Scientist: The target is bacterial alkylmercury lyase, with this sequence: MIDQDLTQQAFTTILKHFVATGRAPHYGELANALEVGMEEAREVQRAAVEASPIASCWLAHDTDHIESYAPFSNVPTQYLISVDGTRKWYGQCGMESLAVRWLFPGQEVVVESRCLDCGESIRVRARDEEILEIEPETAVGYMPSPFAASRVGSAAFN

The starting nanobody, numbered sequentially, is: EVQLQASGGGLVQAGGSLRLSCAASRSIIGIFLLGWYRQAPGKQRELVASISILDETYYPDSVKGRFAISRDNAENTVYLQMNSLKPEDTAVYYCNTGDSQADRFWGQGTQVTVSS

Modelled complex:
């Protein structure tokens, strides 16, 4: 039986590793961070991915290696995320990529992607609550919020 | 959708303390950022504390050292401990969340009044 407290600790440890390194940890790195054996780390990693309250978390097919751990992708996607112009990650979709700003309060987060309708480059720069810049400006209407922001159809920018 | 209910406000004398609570209708484990804001009459809403899913906290200088945010994932509740309260801390206090879909949810406010 997998310890629920250890699973929660694994959940945040994986995210911290992504933030620090740009990639998911191998379960051996997770074992060291959690101070457990390799087999327990594999089990806890799988439990953290499977019990994640966030839908975009999964292991690569037929492996014990993380492929997606929202808001991040461990494999290249069209969604390139940067903070303060340097540190880079890949996202699974536009909304998850933009949600990275919640992990870096007070800092500028830039998401670069392609328009799903026309293929043109889109760049969004944000800090906290504010969308500071959107190129092209016509993309503003497609970033949804339950209160006032625009909606993102099919998880993409237009 | 997450519904948020802030409570614990009231009348307190300067120098006193209050602890605000924000109960969430769903688990807060997957919420990337939890925050407390306040709005005084005639002023814009301002951030007073936030805590990320990575347990990193932020406070503006106006409250740093006096306010402390925390969360209890088991109770789906976010707390704001407010110490050494001043009359200028008088405001309606709101909690909010930012989730993995970049959505922002706001709770109903609770009034804090600090008398001199």
């Amino acid at each position: 039986m997998i310890d629920q407290d250890l699973t929660q600790q694994a959940f945040t440890t994986i995210l911290k590793h992504f933030v620090a390194t740009g990639r998911a940890p191998h379960y051996g790195e997770l074992a060291n961070a959690l101070e457990v054996g390799m087999e327990e780390a594999r089990e806890v990693q799988r439990a953290a991915v499977e019990a994640s309250p966030i839908a975009s978390c999964w292991l690569a097919h037929d492996t014990d290696h993380i492929e997606s751990y929202a808001p991040f992708s461990n494999v290249p996607t069209q969604y390139l995320i940067s903070v303060d112009g340097t540190r880079k990650w890949y996202g699974q979709c536009g909304m998850e990529s933009l949600a990275v700003r919640w992990l870096f309060p007070g800092q500028e987060v830039v998401v670069e992607s392609r328009c799903l309708d026309c293929g043109e480059s889109i760049r969004v720069r944000a800090r906290d609550e504010e969308i500071l810049e959107i190129e092209p400006e016509t993309a503003v209407g497609y970033m949804p919020s339950p209160f006032a922001a625009s909606r993102v159809g099919s998880a993409a920018f237009n | 959708e997450v519904q948020l209910q802030a409570s614990g406000g009231g009348l307190v004398q300067a120098g006193g303390s209050l602890r605000l609570s924000c109960a969430a209708s769903r688990s807060i484990i997957g919420i990337f950022l939890l925050g407390w804001y306040r709005q005084a009459p005639g002023k814009q809403r301002e951030l007073v504390a936030s805590i990320s899913i990575l347990d990193e906290t932020y406070y503006p200088d106006s409250v740093k050292g006096r306010f402390a945010i925390s969360r209890d994932n088991a109770e789906n509740t976010v707390y704001l401990q407010m110490n050494s309260l001043k009359p200028e801390d008088t405001a309606v206090y709101y909690c909010n969340t930012g989730d993995s879909q970049a959505d922002r949810f706001w709770g109903q406010g609770t009034q804090v009044t600090v008398s001199s």

Colleague: All the structures and binding effects here are computed, not measured.

Scientist: What does F32D/N96Q/R104E do to the nanobody?

Colleague: Predicted affinity decreases sharply, and no reliable pose emerges. Binder F32 in CDR1 normally sits among target I54, P71, A99, W102 and L103, while R104 in CDR3 forms a salt bridge with target E129. Putting one acid in a hydrophobic patch and another beside a glutamate probably hurts, though N96Q is not separately tested.

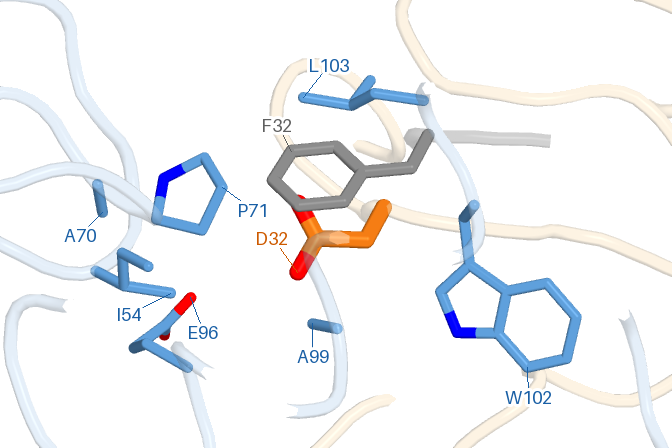
F32D near target P71, W102 and L103, with the old side chain gray, the new one orange and target residues blue. These views use one predicted model apiece and draw its polar contacts as dashes; only those that persist from model to model count as bonds in the text.

Scientist: How about G30H/E56I/Y58H?

Colleague: That gives a large predicted gain and becomes the parent. Histidine 30 reaches target F11 and P53, where glycine offered little. In CDR2, isoleucine 56 meets target F104 and P105, a nonpolar surface that plausibly suits it better than glutamate, and histidine 58 meets P105 and G106. The pose shifts, letting binder S52 hydrogen-bond to the backbone of target L103. The edits share the credit.

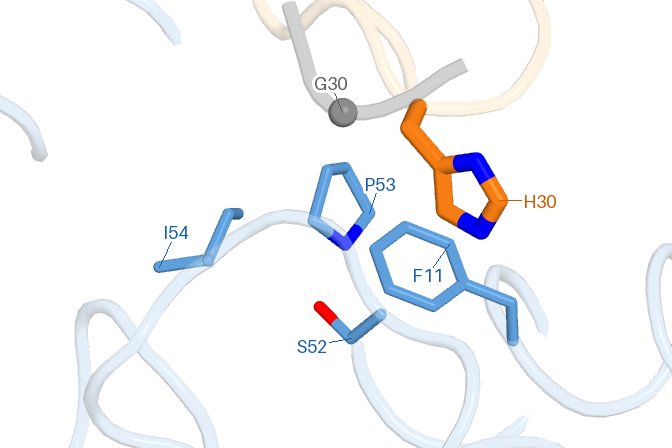
G30H beside target F11 and P53.

Scientist: And H30W/F32Y/L33V on that parent?

Colleague: It ranks about the same, so the parent stays. Tryptophan 30 adds target Q8 and tyrosine 32 hydrogen-bonds to the backbone of target A70, but the shorter valine 33 loses target P105. These effects may cancel.

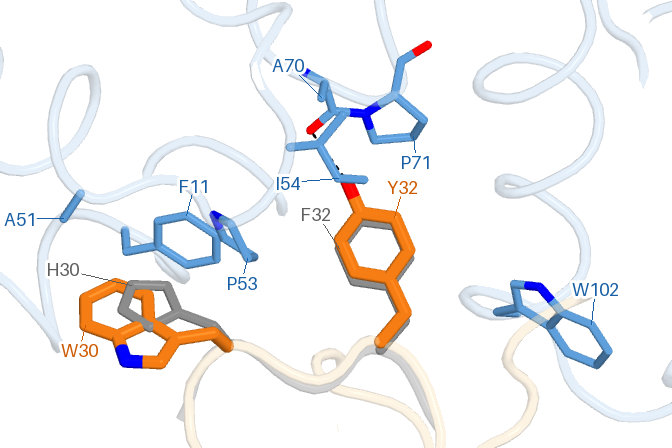
F32Y and H30W among target F11, P53, A70 and P71.

Scientist: What happens with F32L/S52Y?

Colleague: Predicted affinity falls steeply, with no dependable pose. Binder S52 lies close against target L103 and P105, so a tyrosine may not fit or preserve the backbone hydrogen bond. Leucine also removes the ring at 32, which leaves the cause uncertain.

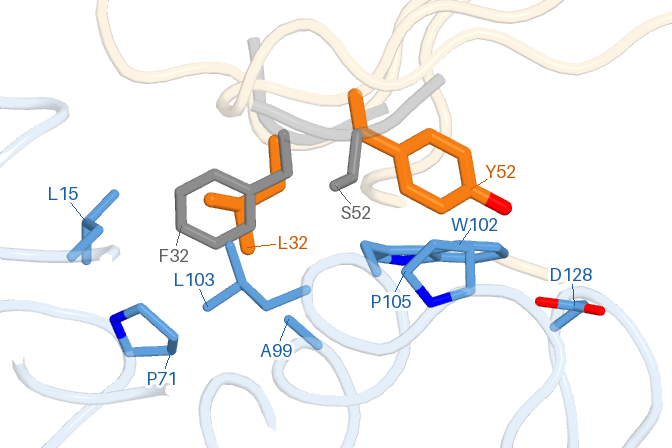
F32L and S52Y near target W102, L103 and P105.

Scientist: What about I53N/H58N/S100K?

Colleague: It ranks far worse. Binder I53 rests against target F11, T12 and L15, which asparagine only grazes, probably being too polar for that helix face. Asparagine 58 loses target P105 and G106, and lysine 100 finds no lasting partner. The binder moves, breaking the S52 hydrogen bond.

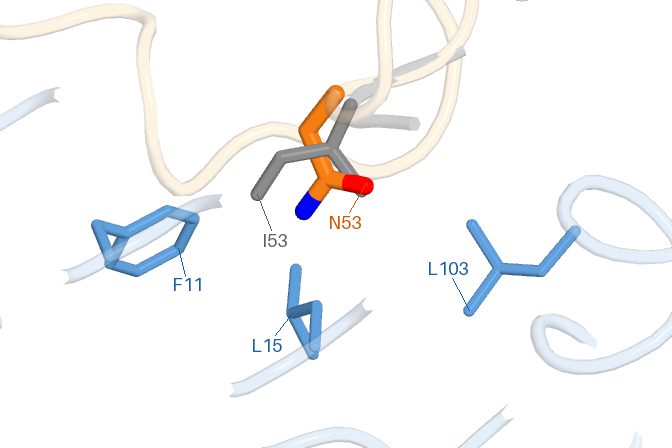
I53N near target F11, L15 and L103, with the old binder overlaid on the new pose.

Scientist: How does S27I/G98I fare?

Colleague: Predicted affinity increases, and this is the new parent. Isoleucine 27 in CDR1 reaches target Q4, D5 and Q8, where serine had no stable contact. Isoleucine 98 in CDR3 lies against target W102, which glycine hardly reached. The added nonpolar surface may help, as may a shift that brings binder I29 onto target T7, F11 and A51.

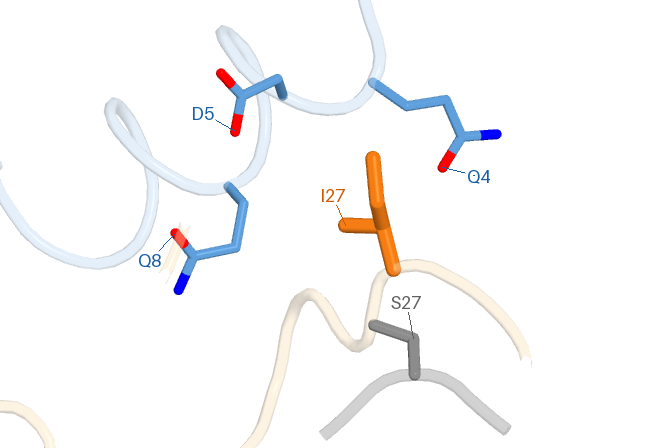
S27I beside target Q4, D5 and Q8.

Scientist: Suppose we make S50E/D55N in CDR2?

Colleague: The result is a large predicted loss and no credible pose. Binder D55 forms a salt bridge with target K16, which neutral asparagine cannot keep. Glutamate 50 also brings charge and bulk near target P105. Either could be responsible.

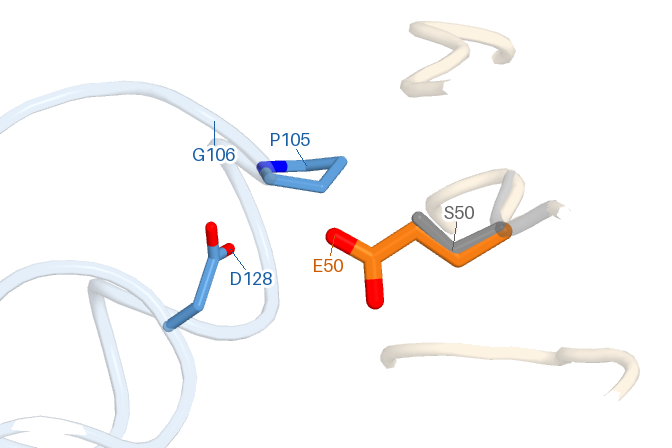
S50E near target P105, G106 and D128, with the mutant overlaid on the parent's pose.

Scientist: What comes of F32Y/S52R/R104Q?

Colleague: It is predicted to diminish binding greatly. Arginine 52 trades the bond to target L103 for a salt bridge with E96, glutamine 104 loses target E129, and the displaced binder pulls I27 off the target's first helix. Tyrosine 32 was tolerated in an earlier combination, so the other edits are likelier causes.

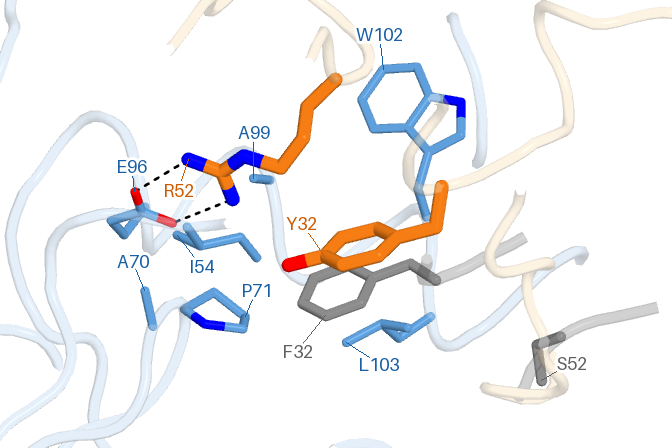
F32Y and S52R among target I54, P71, E96 and L103.

Scientist: And F32W/L54Y/I56P?

Colleague: That ranks worse. Tyrosine 54 gains a hydrogen bond to the backbone of target L103, but both it and proline 56 lose target F104. Tryptophan 32 gives up target F11 and L15, and binder I27 detaches as the pose changes. The lost hydrophobic contact seems to outweigh the new bond.

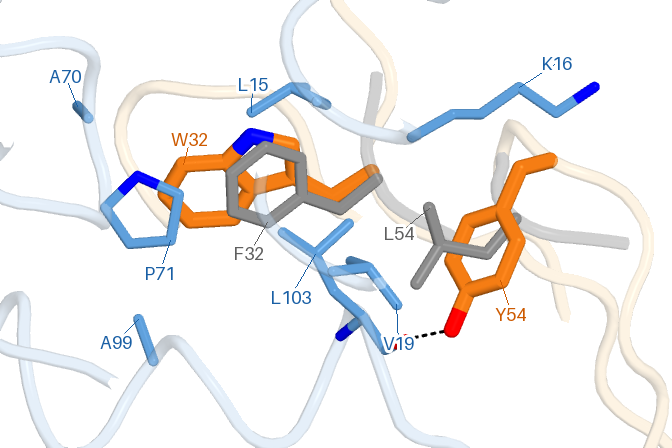
F32W and L54Y near target K16, V19, P71 and L103.

Scientist: What does I29A/A102S/D103R do?

Colleague: It is predicted to boost binding and becomes the parent. Alanine 29 keeps only target A51, but neighboring binder H30 gains target S52 and Y69 and a hydrogen bond to the A48 backbone, perhaps because it has more room. Serine 102 hydrogen-bonds to target W102, which alanine only brushed. Arginine 103 scarcely meets target P53, so contacts don't clarify its role.

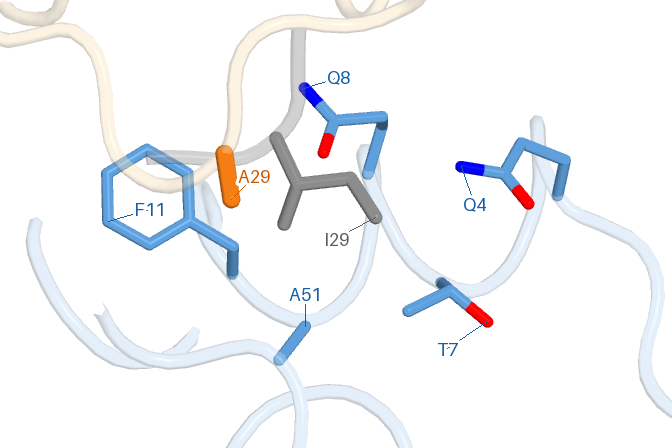
I29A near target T7, Q8, F11 and A51.

Scientist: How about S52E/D55S/S100A?

Colleague: Predicted affinity decreases markedly. Glutamate 52 loses the bond to target L103, serine 55 loses the salt bridge to target K16, and alanine 100 remains peripheral. The pose shifts and several CDR1 contacts go. Removing two CDR2 anchors is the likely explanation.

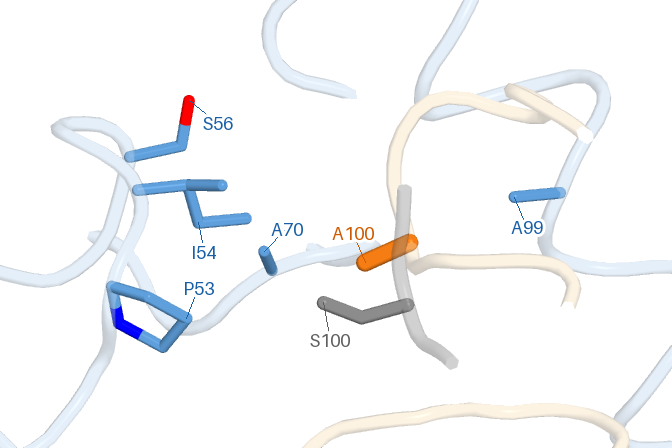
S100A near target P53, I54, S56 and A70.

Scientist: What of F32H/I53V?

Colleague: Predicted binding is essentially unchanged, and the parent stays. Histidine 32 keeps target P71, W102 and L103 while dropping F11, L15 and A99. Valine 53 keeps target T12 but loses F11. Those outer contacts appear dispensable here.

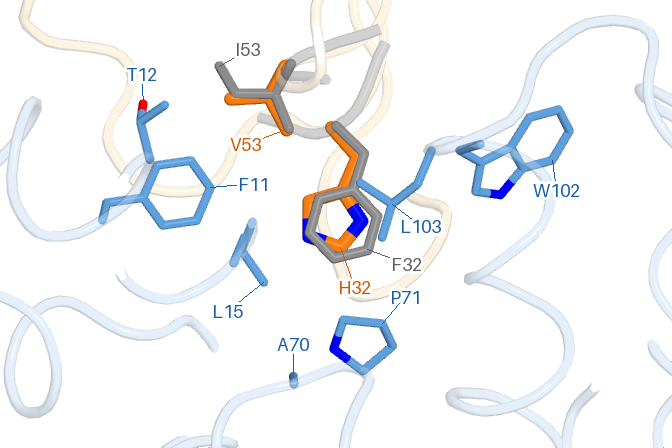
F32H and I53V among target F11, T12, P71 and W102.

Scientist: And A29L/L54Y/S102H?

Colleague: It ranks much worse. Histidine 102 gains target M95, L98 and A99, but leucine 29 moves from target A51 to Q8, and binder H30 loses target A48 and Y69. That fits the idea that bulk at 29 crowds its neighbor. Tyrosine 54 again loses target F104, which may contribute.

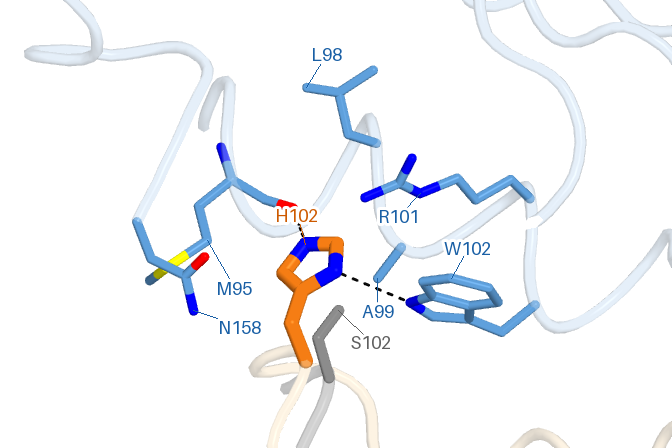
S102H beside target M95, L98, A99 and W102.

Scientist: What happens with I28S/F32V/R103A?

Colleague: The ranking holds about level, so the parent stays. Binder positions 28 and 103 hardly engage the target before or after. Valine 32 retains just target W102 and L103, while binder I53 gains L15 and L103, possibly compensating. A ring at 32 seems optional in this setting.

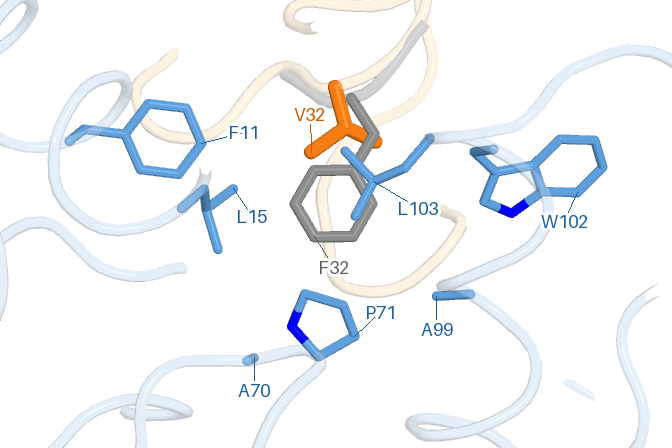
F32V near target P71, W102 and L103.

Scientist: How does I27V/I53L/Q101F fare?

Colleague: It gives a predicted loss. Binder Q101 hydrogen-bonds to target S56 and E96, which a phenylalanine side chain cannot do. Valine 27 swaps target Q4 for Q8, leucine 53 swaps F11 for L15, and binder H30 loses its backbone bond. The missing hydrogen bonds are a plausible cause.

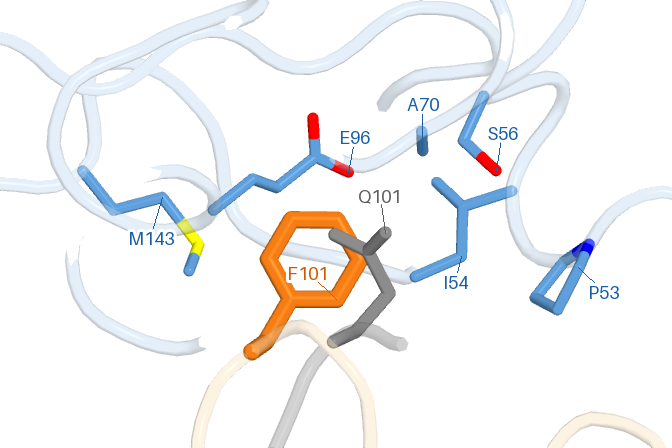
Q101F near target I54, S56 and E96.

Scientist: Which design is best overall?

Colleague: The one combining G30H/E56I/Y58H, S27I/G98I and I29A/A102S/D103R. It ranks far better than the start, with a confidently predicted interface: EVQLQASGGGLVQAGGSLRLSCAASRIIAHIFLLGWYRQAPGKQRELVASISILDITHYPDSVKGRFAISRDNAENTVYLQMNSLKPEDTAVYYCNTIDSQSRRFWGQGTQVTVSS

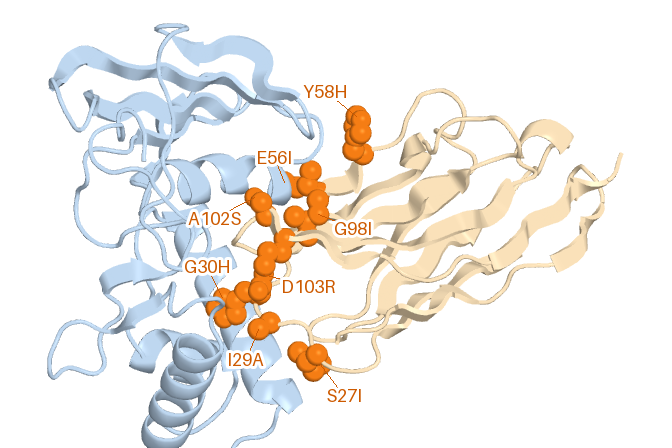
The final complex, with the target pale blue, the binder pale orange and side chains that differ from the start as orange spheres.

Scientist: So what does this target want from a binder?

Colleague: The predictions favor nonpolar cover over target W102 through P105, from binder F32, L33, L54, I56 and I98, with H58 alongside. They also favor I27 and an aliphatic residue at 53 against the target's first helix, and a small residue at 29 beside H30. Position 32 accepts several uncharged side chains.

The favored polar anchors are binder S52 to the target L103 backbone, Q101 to target S56 and E96, S102 to target W102, and salt bridges from D55 to target K16 and R104 to target E129. The predictions argue against bulk or charge at 52, an acid at 32, asparagine at 53, tyrosine at 54 and breaking either salt bridge. Since edits always came in groups, each preference for a single position remains an inference.